The target is pyridoxamine 5'-phosphate oxidase from Micrococcales, possibly a single domain of it, and the binder is an 86-residue helical minibinder.

Target sequence: MSSQTHATADQLDTIRSIMKSTRIAMLTTIEASGALHSHPMTVQEADFDGDCWFLASDTADAVQQLQAHPHVNVSYSGSSQWLSLAGTAEVVRDQAKKSELWGSFTDVWFEGGETDPSIVLIHVKADSAQYWESPGKVATLVGVVAAKVTGDEPKTGSSESVTV

Starting binder: QNFEQMVEDILLALKMPEFGAVMRRLLRKVGGSDEMADKLVDFMRNRPEQYREKMSSPEAMRAFFREMFPPEVAERMHDFFMEWLQ

Predicted structure:
């Protein structure tokens, strides 16, 4: 069902389009027990180039879990398009990046505001991506895409996984 | 399609425990009250299909907010969501 190639410009544009149309993504983390848990995350922006960013409270379960076990998945789900990113996450404290992502929606979501030190960035470095698109009323699997990555070996097939 | 997706994202966010507090902050920001926010959240939770119908287009959303809120609050709510849509 998949092969790994570097993402084409068209594939990256598709990924960005899915991200732009999605305001809530699900971040899946591994808790200490080994169980997988998914957390709703507000999507801040969609200039995807192998990375994505989220804002969260430093006391959120997701933050504590990804610090202990950094492998994560991020999923974006809409009525006719879906995106799954696999990668690693880290907590980042960077006021300039935080200010770049901050807008009127984030002001409403995070009461302490842009300068609240308890609000941290989650930086996800995507290793691979898969997406699916449907042309409206009938679901069609469009393709499997991974974002750019070094070191993968190409394989042929009827669908593709592109390394990020 | 982008507007419809925003509405589904809102309904997903509704399930987050902090959503009520977020809506109260939004309503205060636009000149409304906690009671206005609670009424909207209650409608969304109890009548999600009716909410989807009320929020079927930007024009329907504007009319819906005018039903629920004083005119100035309704217009600022509409503008907020149209801004968020971008």
């Amino acid at each position: 069902m998949s092969s790994q190639t570097h993402a084409t410009a068209d594939q990256l544009d598709t990924i960005r389009s899915i991200m732009k149309s999605t305001r809530i993504a699900m971040l899946t983390t591994i808790e200490a027990s080994g169980a997988l848990h998914s957390h709703p995350m507000t999507v801040q922006e969609a200039d995807f180039d192998g990375d994505c960013w989220f804002l969260a409270s430093d006391t959120a379960d997701a933050v504590q879990q990804l610090q202990a076990h950094p492998h994560v998945n991020v999923s974006y789900s809409g009525s006719s398009q879906w995106l799954s990113l696999a990668g690693t996450a880290e907590v980042v404290r960077d006021q300039a990046k935080k200010s770049e992502l901050w807008g009127s929606f984030t002001d409403v979501w995070f009461e302490g505001g842009e300068t609240d030190p308890s609000i941290v960035l989650i930086h996800v470095k995507a290793d691979s991506a898969q997406y699916w698109e449907s042309p409206g009323k009938v679901a069609t699997l469009v393709g499997v895409v991974a974002a750019k990555v070094t070191g993968d070996e190409p394989k042929t097939g009827s669908s593709e996984s592109v390394t990020v | 399609q982008n507007f419809e997706q925003m509405v589904e994202d809102i309904l997903l966010a509704l399930k987050m425990p902090e959503f009520g507090a977020v809506m109260r902050r939004l309503l205060r920001k636009v000149g409304g009250s906690d009671e206005m926010a609670d009424k909207l959240v209650d409608f969304m939770r109890n009548r999600p299909e009716q909410y989807r119908e009320k929020m079927s287009s930007p024009e329907a959303m504007r009319a819906f907010f005018r039903e629920m809120f004083p005119p100035e609050v309704a217009e600022r709510m509409h503008d907020f969501f149209m801004e968020w849509l971008q």

The target's site includes the stretch from Ser21 to Ile24, Pro40, Ser77 to Ser79, and a helix bearing Ser104, Phe105, Asp107, Val108 and Trp109, followed by Glu111. Every structure and outcome here is computed, not measured. Swapped residues always belong to the binder and their contact partners to the target, and each variant is compared with the working design, initially the starting binder.

The first variant has leucine in place of Lys29, a helix 2 residue that grazes Ser104, Asp107 and Val108. Predicted affinity is lower, and no reliable pose emerges. Losing a positive charge near Asp107 may be the cost.

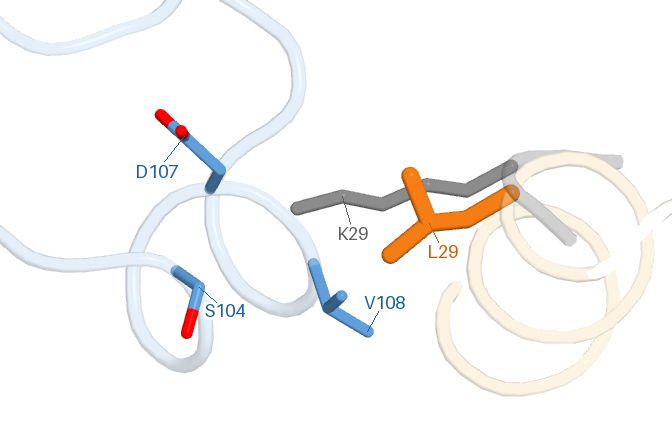
Leucine (orange) in place of Lys29 (gray), with the target's Ser104, Asp107 and Val108 in blue. In every panel, a dashed line is a polar contact in that particular model; the text counts only contacts that most of the models share.

Next come asparagine in place of Asp9, which lies against Arg23 and hydrogen-bonds to its backbone, and aspartate in place of Glu83, which skims Ser104. The pair ranks worse, with an uncertain pose. Neutralizing an acid beside an arginine could hurt, though neither swap is isolated.

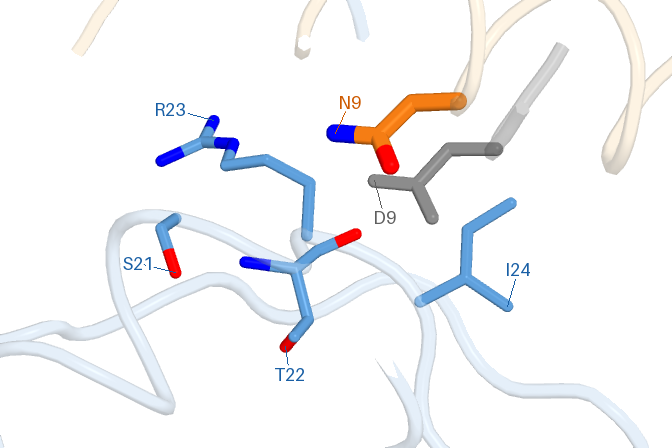
Asparagine in place of Asp9, near the target's Arg23 and Ile24.

Gln5, on helix 1, hydrogen-bonds to the backbone of Ser77 and Ser79 and rests on Gly78, while Glu18 brushes Trp109. With isoleucine in place of Gln5 and proline in place of Glu18, computed binding goes down and the binder cannot be placed reliably. Isoleucine's side chain cannot hydrogen-bond, and proline may disturb helix 2.

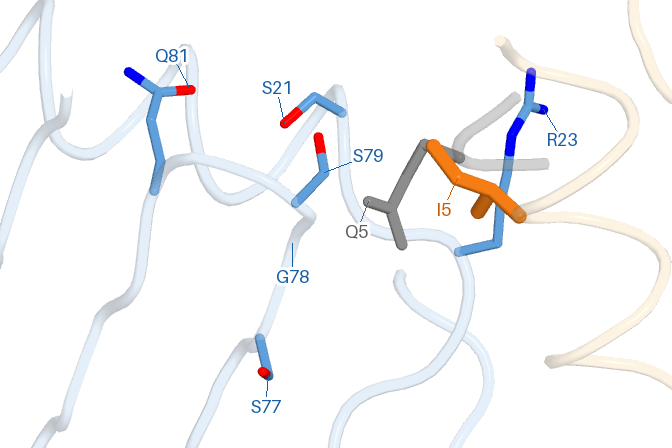
Isoleucine in place of Gln5, near the target's Ser77, Gly78 and Ser79.

Another variant puts tyrosine in place of Leu26, which contacts Val108, and asparagine in place of Phe80, which sits on helix 6 against Ser104, Phe105 and Val108. The calculation strongly disfavors it and gives no trustworthy pose. Asparagine probably covers this greasy patch poorly, and tyrosine may crowd it.

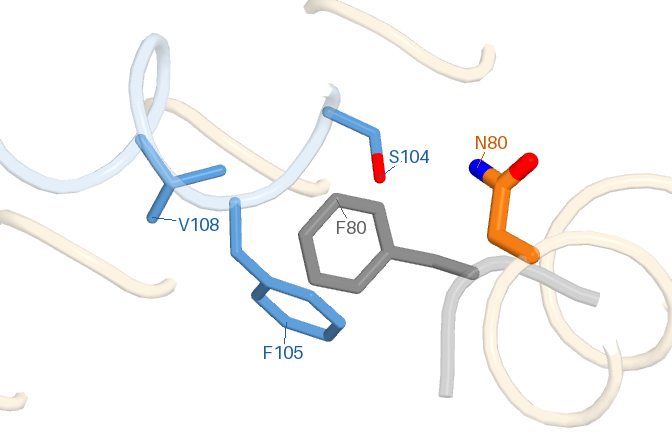
Asparagine in place of Phe80, with the target's Ser104, Phe105 and Val108.

Histidine in place of Asp9, the partner of Arg23, is paired with leucine in place of Phe80, over Phe105 and Val108. This ranks far worse, leaving the pose unresolved. Leucine is hydrophobic, so ring shape may matter, but the lost acid could equally be responsible.

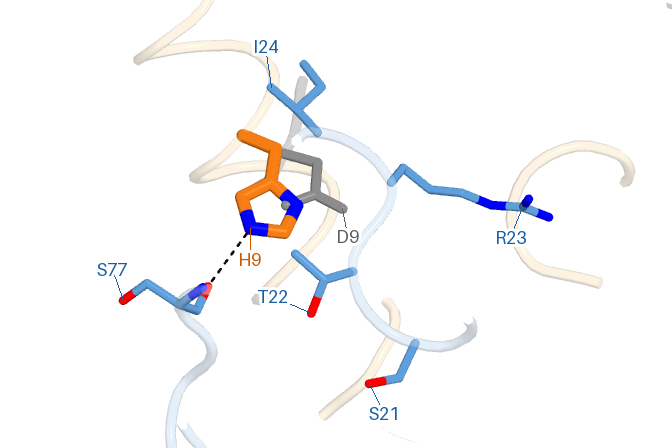
Histidine in place of Asp9, near the target's Thr22, Arg23 and Ile24.

Helix 1 then takes aspartate in place of Asn2, which only grazes Arg23, and phenylalanine in place of Leu11, which has no lasting target contact. Predicted affinity is about the same. Asp2 brushes Ser21 and Arg23 and Phe11 stays off the target, so both seem peripheral.

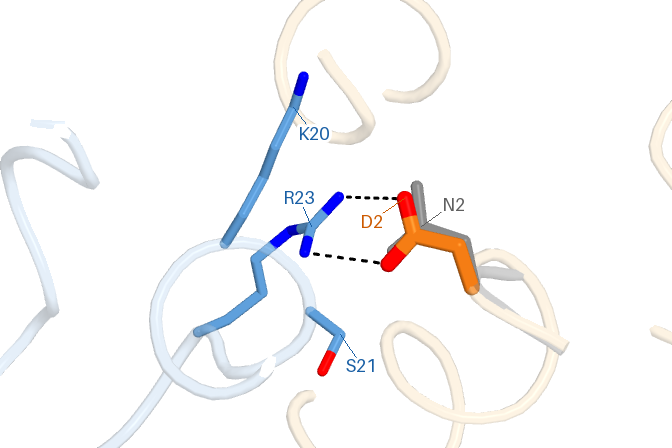
Aspartate in place of Asn2, near the target's Lys20, Ser21 and Arg23.

Glutamate in place of Phe80, on the Phe105 patch, comes with isoleucine in place of Leu85, whose backbone hydrogen-bonds to Arg23. The variant underperforms in silico and has no dependable pose. Burying a charge against nonpolar side chains is a plausible penalty, although Ile85 may contribute.

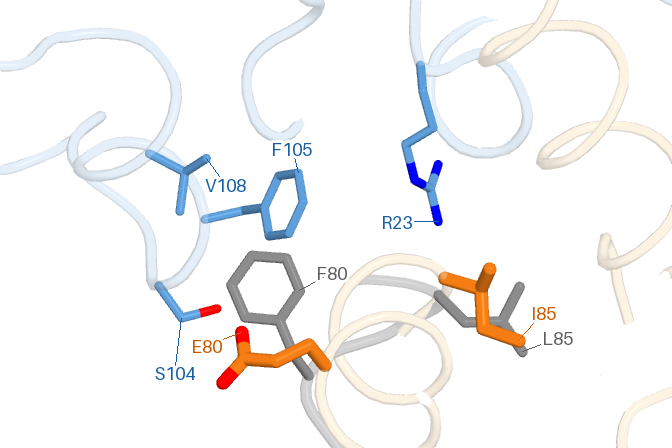
Glutamate in place of Phe80 and isoleucine in place of Leu85, with the target's Arg23, Phe105 and Val108.

Now arginine goes in place of Lys29, at the edge of Asp107, and phenylalanine in place of Trp84, which leans on Arg23 and Phe105 and hydrogen-bonds to Arg23 through its backbone. Computed binding hardly moves. Arg29 meets Val108 and forms a salt bridge with Asp107, and Phe84 keeps the tryptophan's contacts. The binder's Asp9 also reaches Ile24, and its Ala13 reaches Trp109. Keeping the charge and the ring seems tolerated, but the extra contacts bring no clear gain and neither swap is kept.

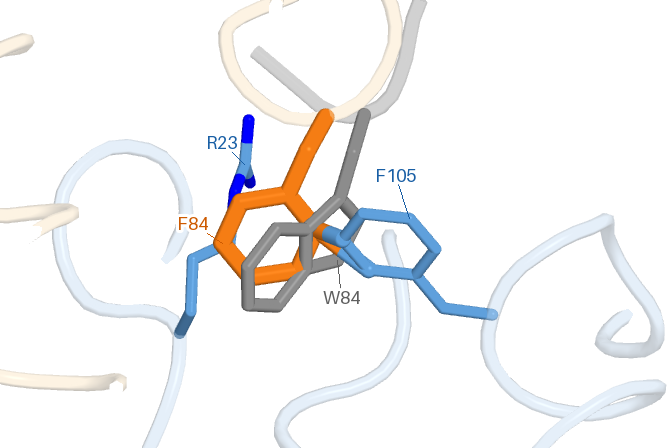
Phenylalanine in place of Trp84, with the target's Arg23 and Phe105.

With lysine in place of Glu18, on the fringe of Trp109, and isoleucine in place of Phe80, against Phe105 and Val108, predicted affinity is lower. The pose is uncertain. A branched chain may be a poor substitute for a flat ring, though the charge reversal clouds that reading.

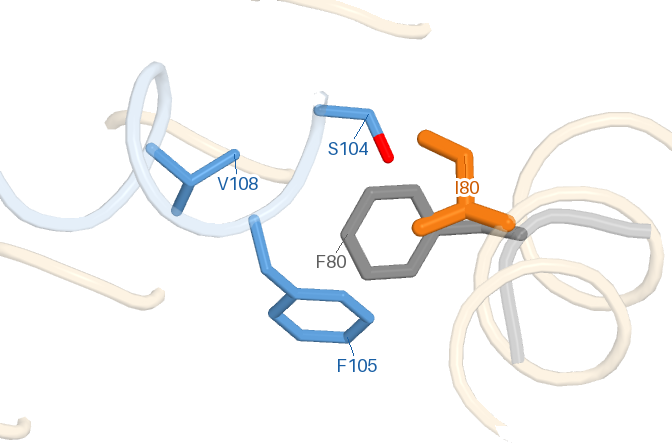
Isoleucine in place of Phe80, with the target's Ser104, Phe105 and Val108.

Tyrosine in place of Leu85 alters a residue that meets Arg23 through its backbone. It ranks about the same and is not kept. Tyr85 only skims Arg23 and the hydrogen bond is gone, suggesting that this bond matters little.

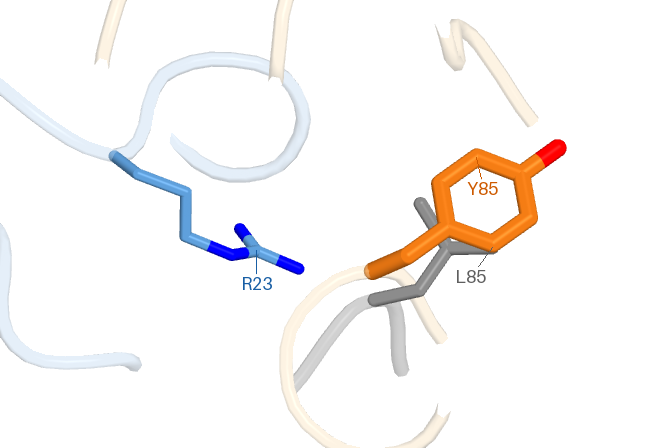
Tyrosine in place of Leu85, beside the target's Arg23.

Leucine in place of Lys29, near Asp107, returns alongside isoleucine in place of Trp84, which lies on Arg23 and Phe105. Computed binding goes down sharply, with no credible pose. The drop exceeds that for Leu29 alone, so losing the ring at 84 probably adds to it.

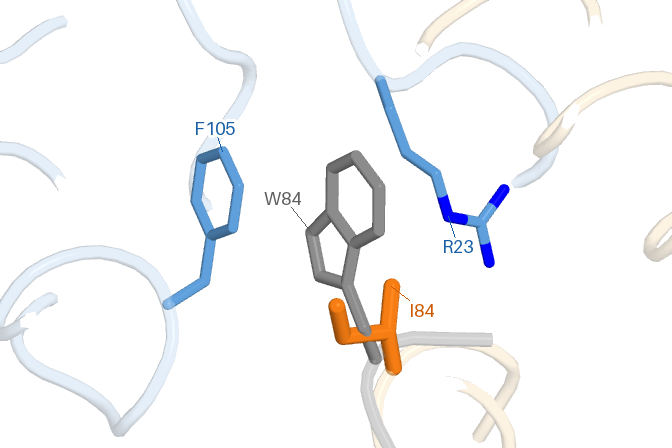
Isoleucine in place of Trp84, overlaid on the working design's pose, with the target's Arg23 and Phe105.

Isoleucine in place of Ala13 enlarges a helix 1 side chain that touches Ile24. The calculation favors it, and it becomes the working design. Ile13 keeps Ile24 and also reaches Trp109, likely filling hydrophobic space that a methyl group leaves open.

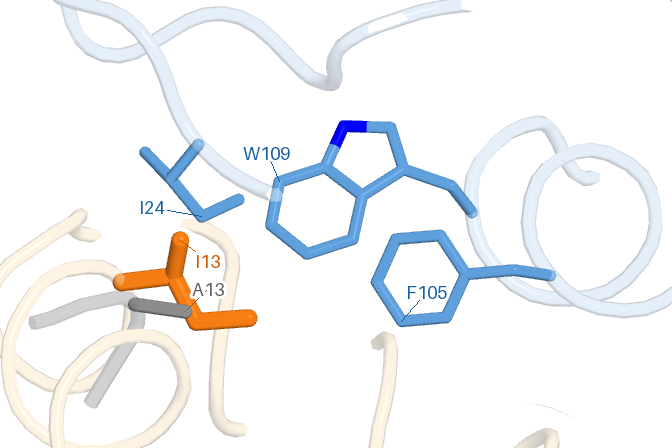
Isoleucine in place of Ala13, with the target's Ile24, Phe105 and Trp109.

On that background, alanine in place of Val22, which contacts Val108 and Trp109, joins tyrosine in place of Leu85, backbone-bonded to Arg23. Predicted affinity is higher, and both swaps carry forward. Ala22 retains only Trp109, and Tyr85 lies against Arg23. On helix 1, Ile13 gains Phe105, Gln5 and Asp9 engage the target's Thr22, and Met6 leaves Arg23. The smaller residue may let the binder settle differently. Tyr85 alone was neutral earlier, which points to Ala22 or the combination, but the background has changed too.

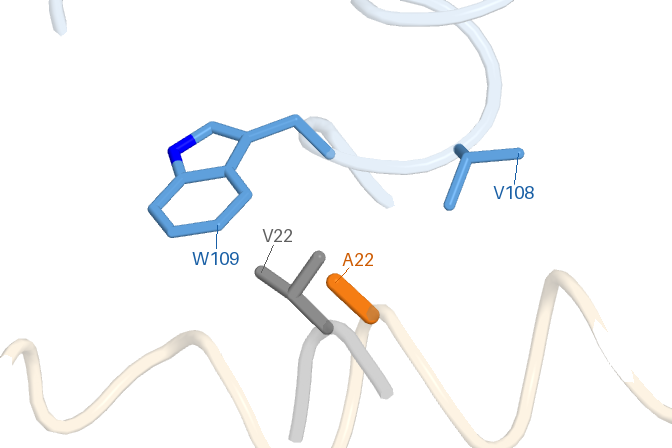
Alanine in place of Val22, with the target's Val108 and Trp109.

Glycine in place of Ala21, on helix 2, and alanine in place of Pro58, on helix 5, change residues without steady target contacts. This variant outperforms the working design in silico and replaces it. Neither new residue engages the target, and the binder's Asp9 loses its hydrogen bond to Thr22, so the contacts do not explain the gain.

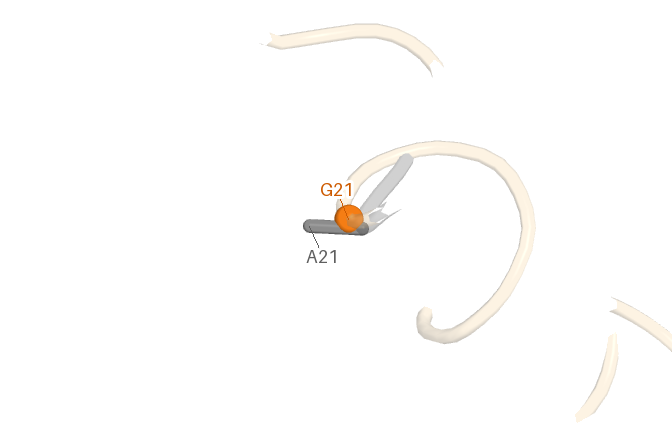
Glycine in place of Ala21, with no target residue near enough to show.

Then glutamate goes in place of Gln5, now resting on Thr22, and alanine in place of Glu83, which grazes Ser104. The result ranks far worse. Glu5 hydrogen-bonds to Ser79, backbone included, and Ala83 makes no lasting contact. Meanwhile the binder's Asp9 loses its bond to the Arg23 backbone and its Leu12 loses Ile24. Helix 1 may be pulled out of position, though neither swap can be singled out.

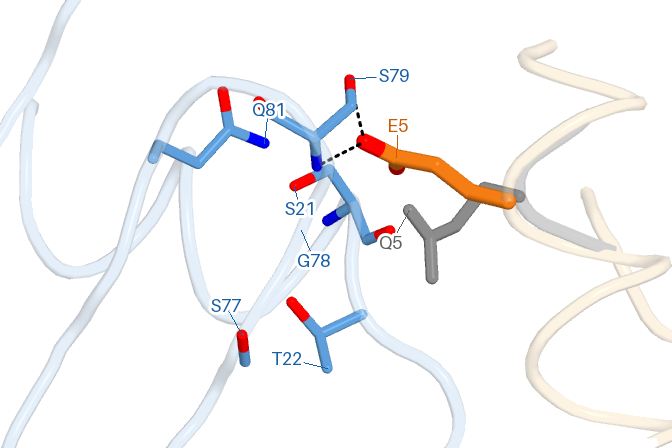
Glutamate in place of Gln5, near the target's Thr22, Ser77 and Ser79.

Leucine in place of Phe19, which presses on Trp109, is combined with tyrosine in place of Phe80, on Ser104, Phe105 and Val108. Predicted affinity is much lower, and no convincing pose is found. Either the lost ring beside Trp109 or a hydroxyl on the nonpolar patch could be responsible.

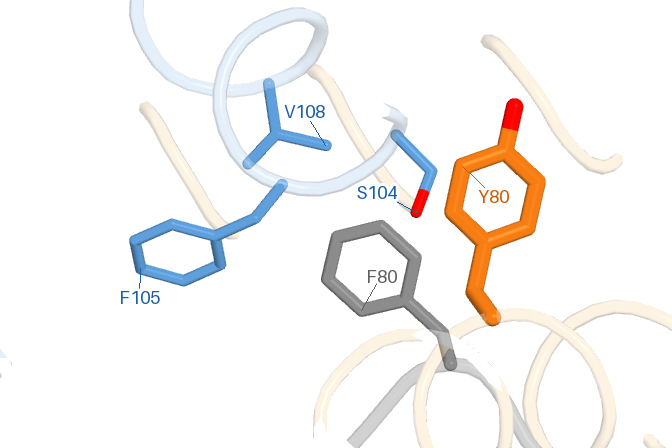
Tyrosine in place of Phe80, with the target's Ser104, Phe105 and Val108.

The best design overall carries Ile13, Gly21, Ala22, Ala58 and Tyr85. It ranks far better than the start, and its interface is predicted with confidence.

Final binder: QNFEQMVEDILLILKMPEFGGAMRRLLRKVGGSDEMADKLVDFMRNRPEQYREKMSSAEAMRAFFREMFPPEVAERMHDFFMEWYQ

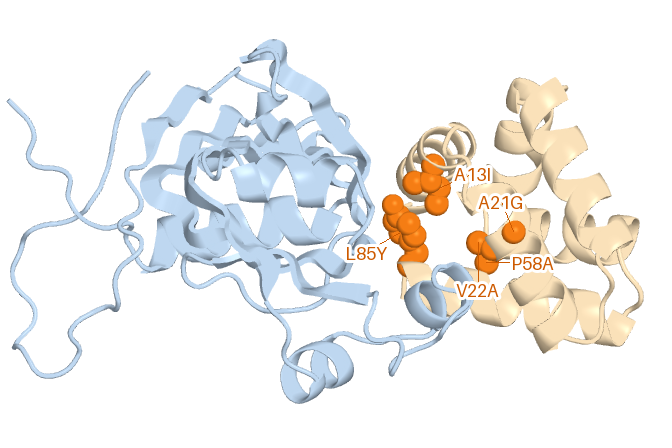
The final complex, with the target pale blue, the binder pale orange and side chains that differ from the start as orange spheres.

For this target, the predictions favor hydrophobic coverage of Ile24, Phe105, Val108 and Trp109. The clearest gain is isoleucine at binder position 13, supported in the model by Leu12, Met16, Phe19 and Leu26, with a small residue at 22 working alongside Tyr85. Position 84 appears to need an aromatic ring. Phenylalanine is the safest choice at 80, since every replacement ranks worse, although each came with a second swap.

Around that core, the predictions favor keeping the binder's Asp9 by the target's Arg23, Gln5 by Thr22, and a positive residue at 29 facing Asp107. The binder's Arg25, never varied, pairs with Glu111 and hydrogen-bonds to the backbone of Val108 and Trp109. Avoid stripping these charges, trading interface rings for aliphatic or polar side chains, or gaining a hydrogen bond at the rim at the expense of helix 1's contacts with Arg23 and Ile24.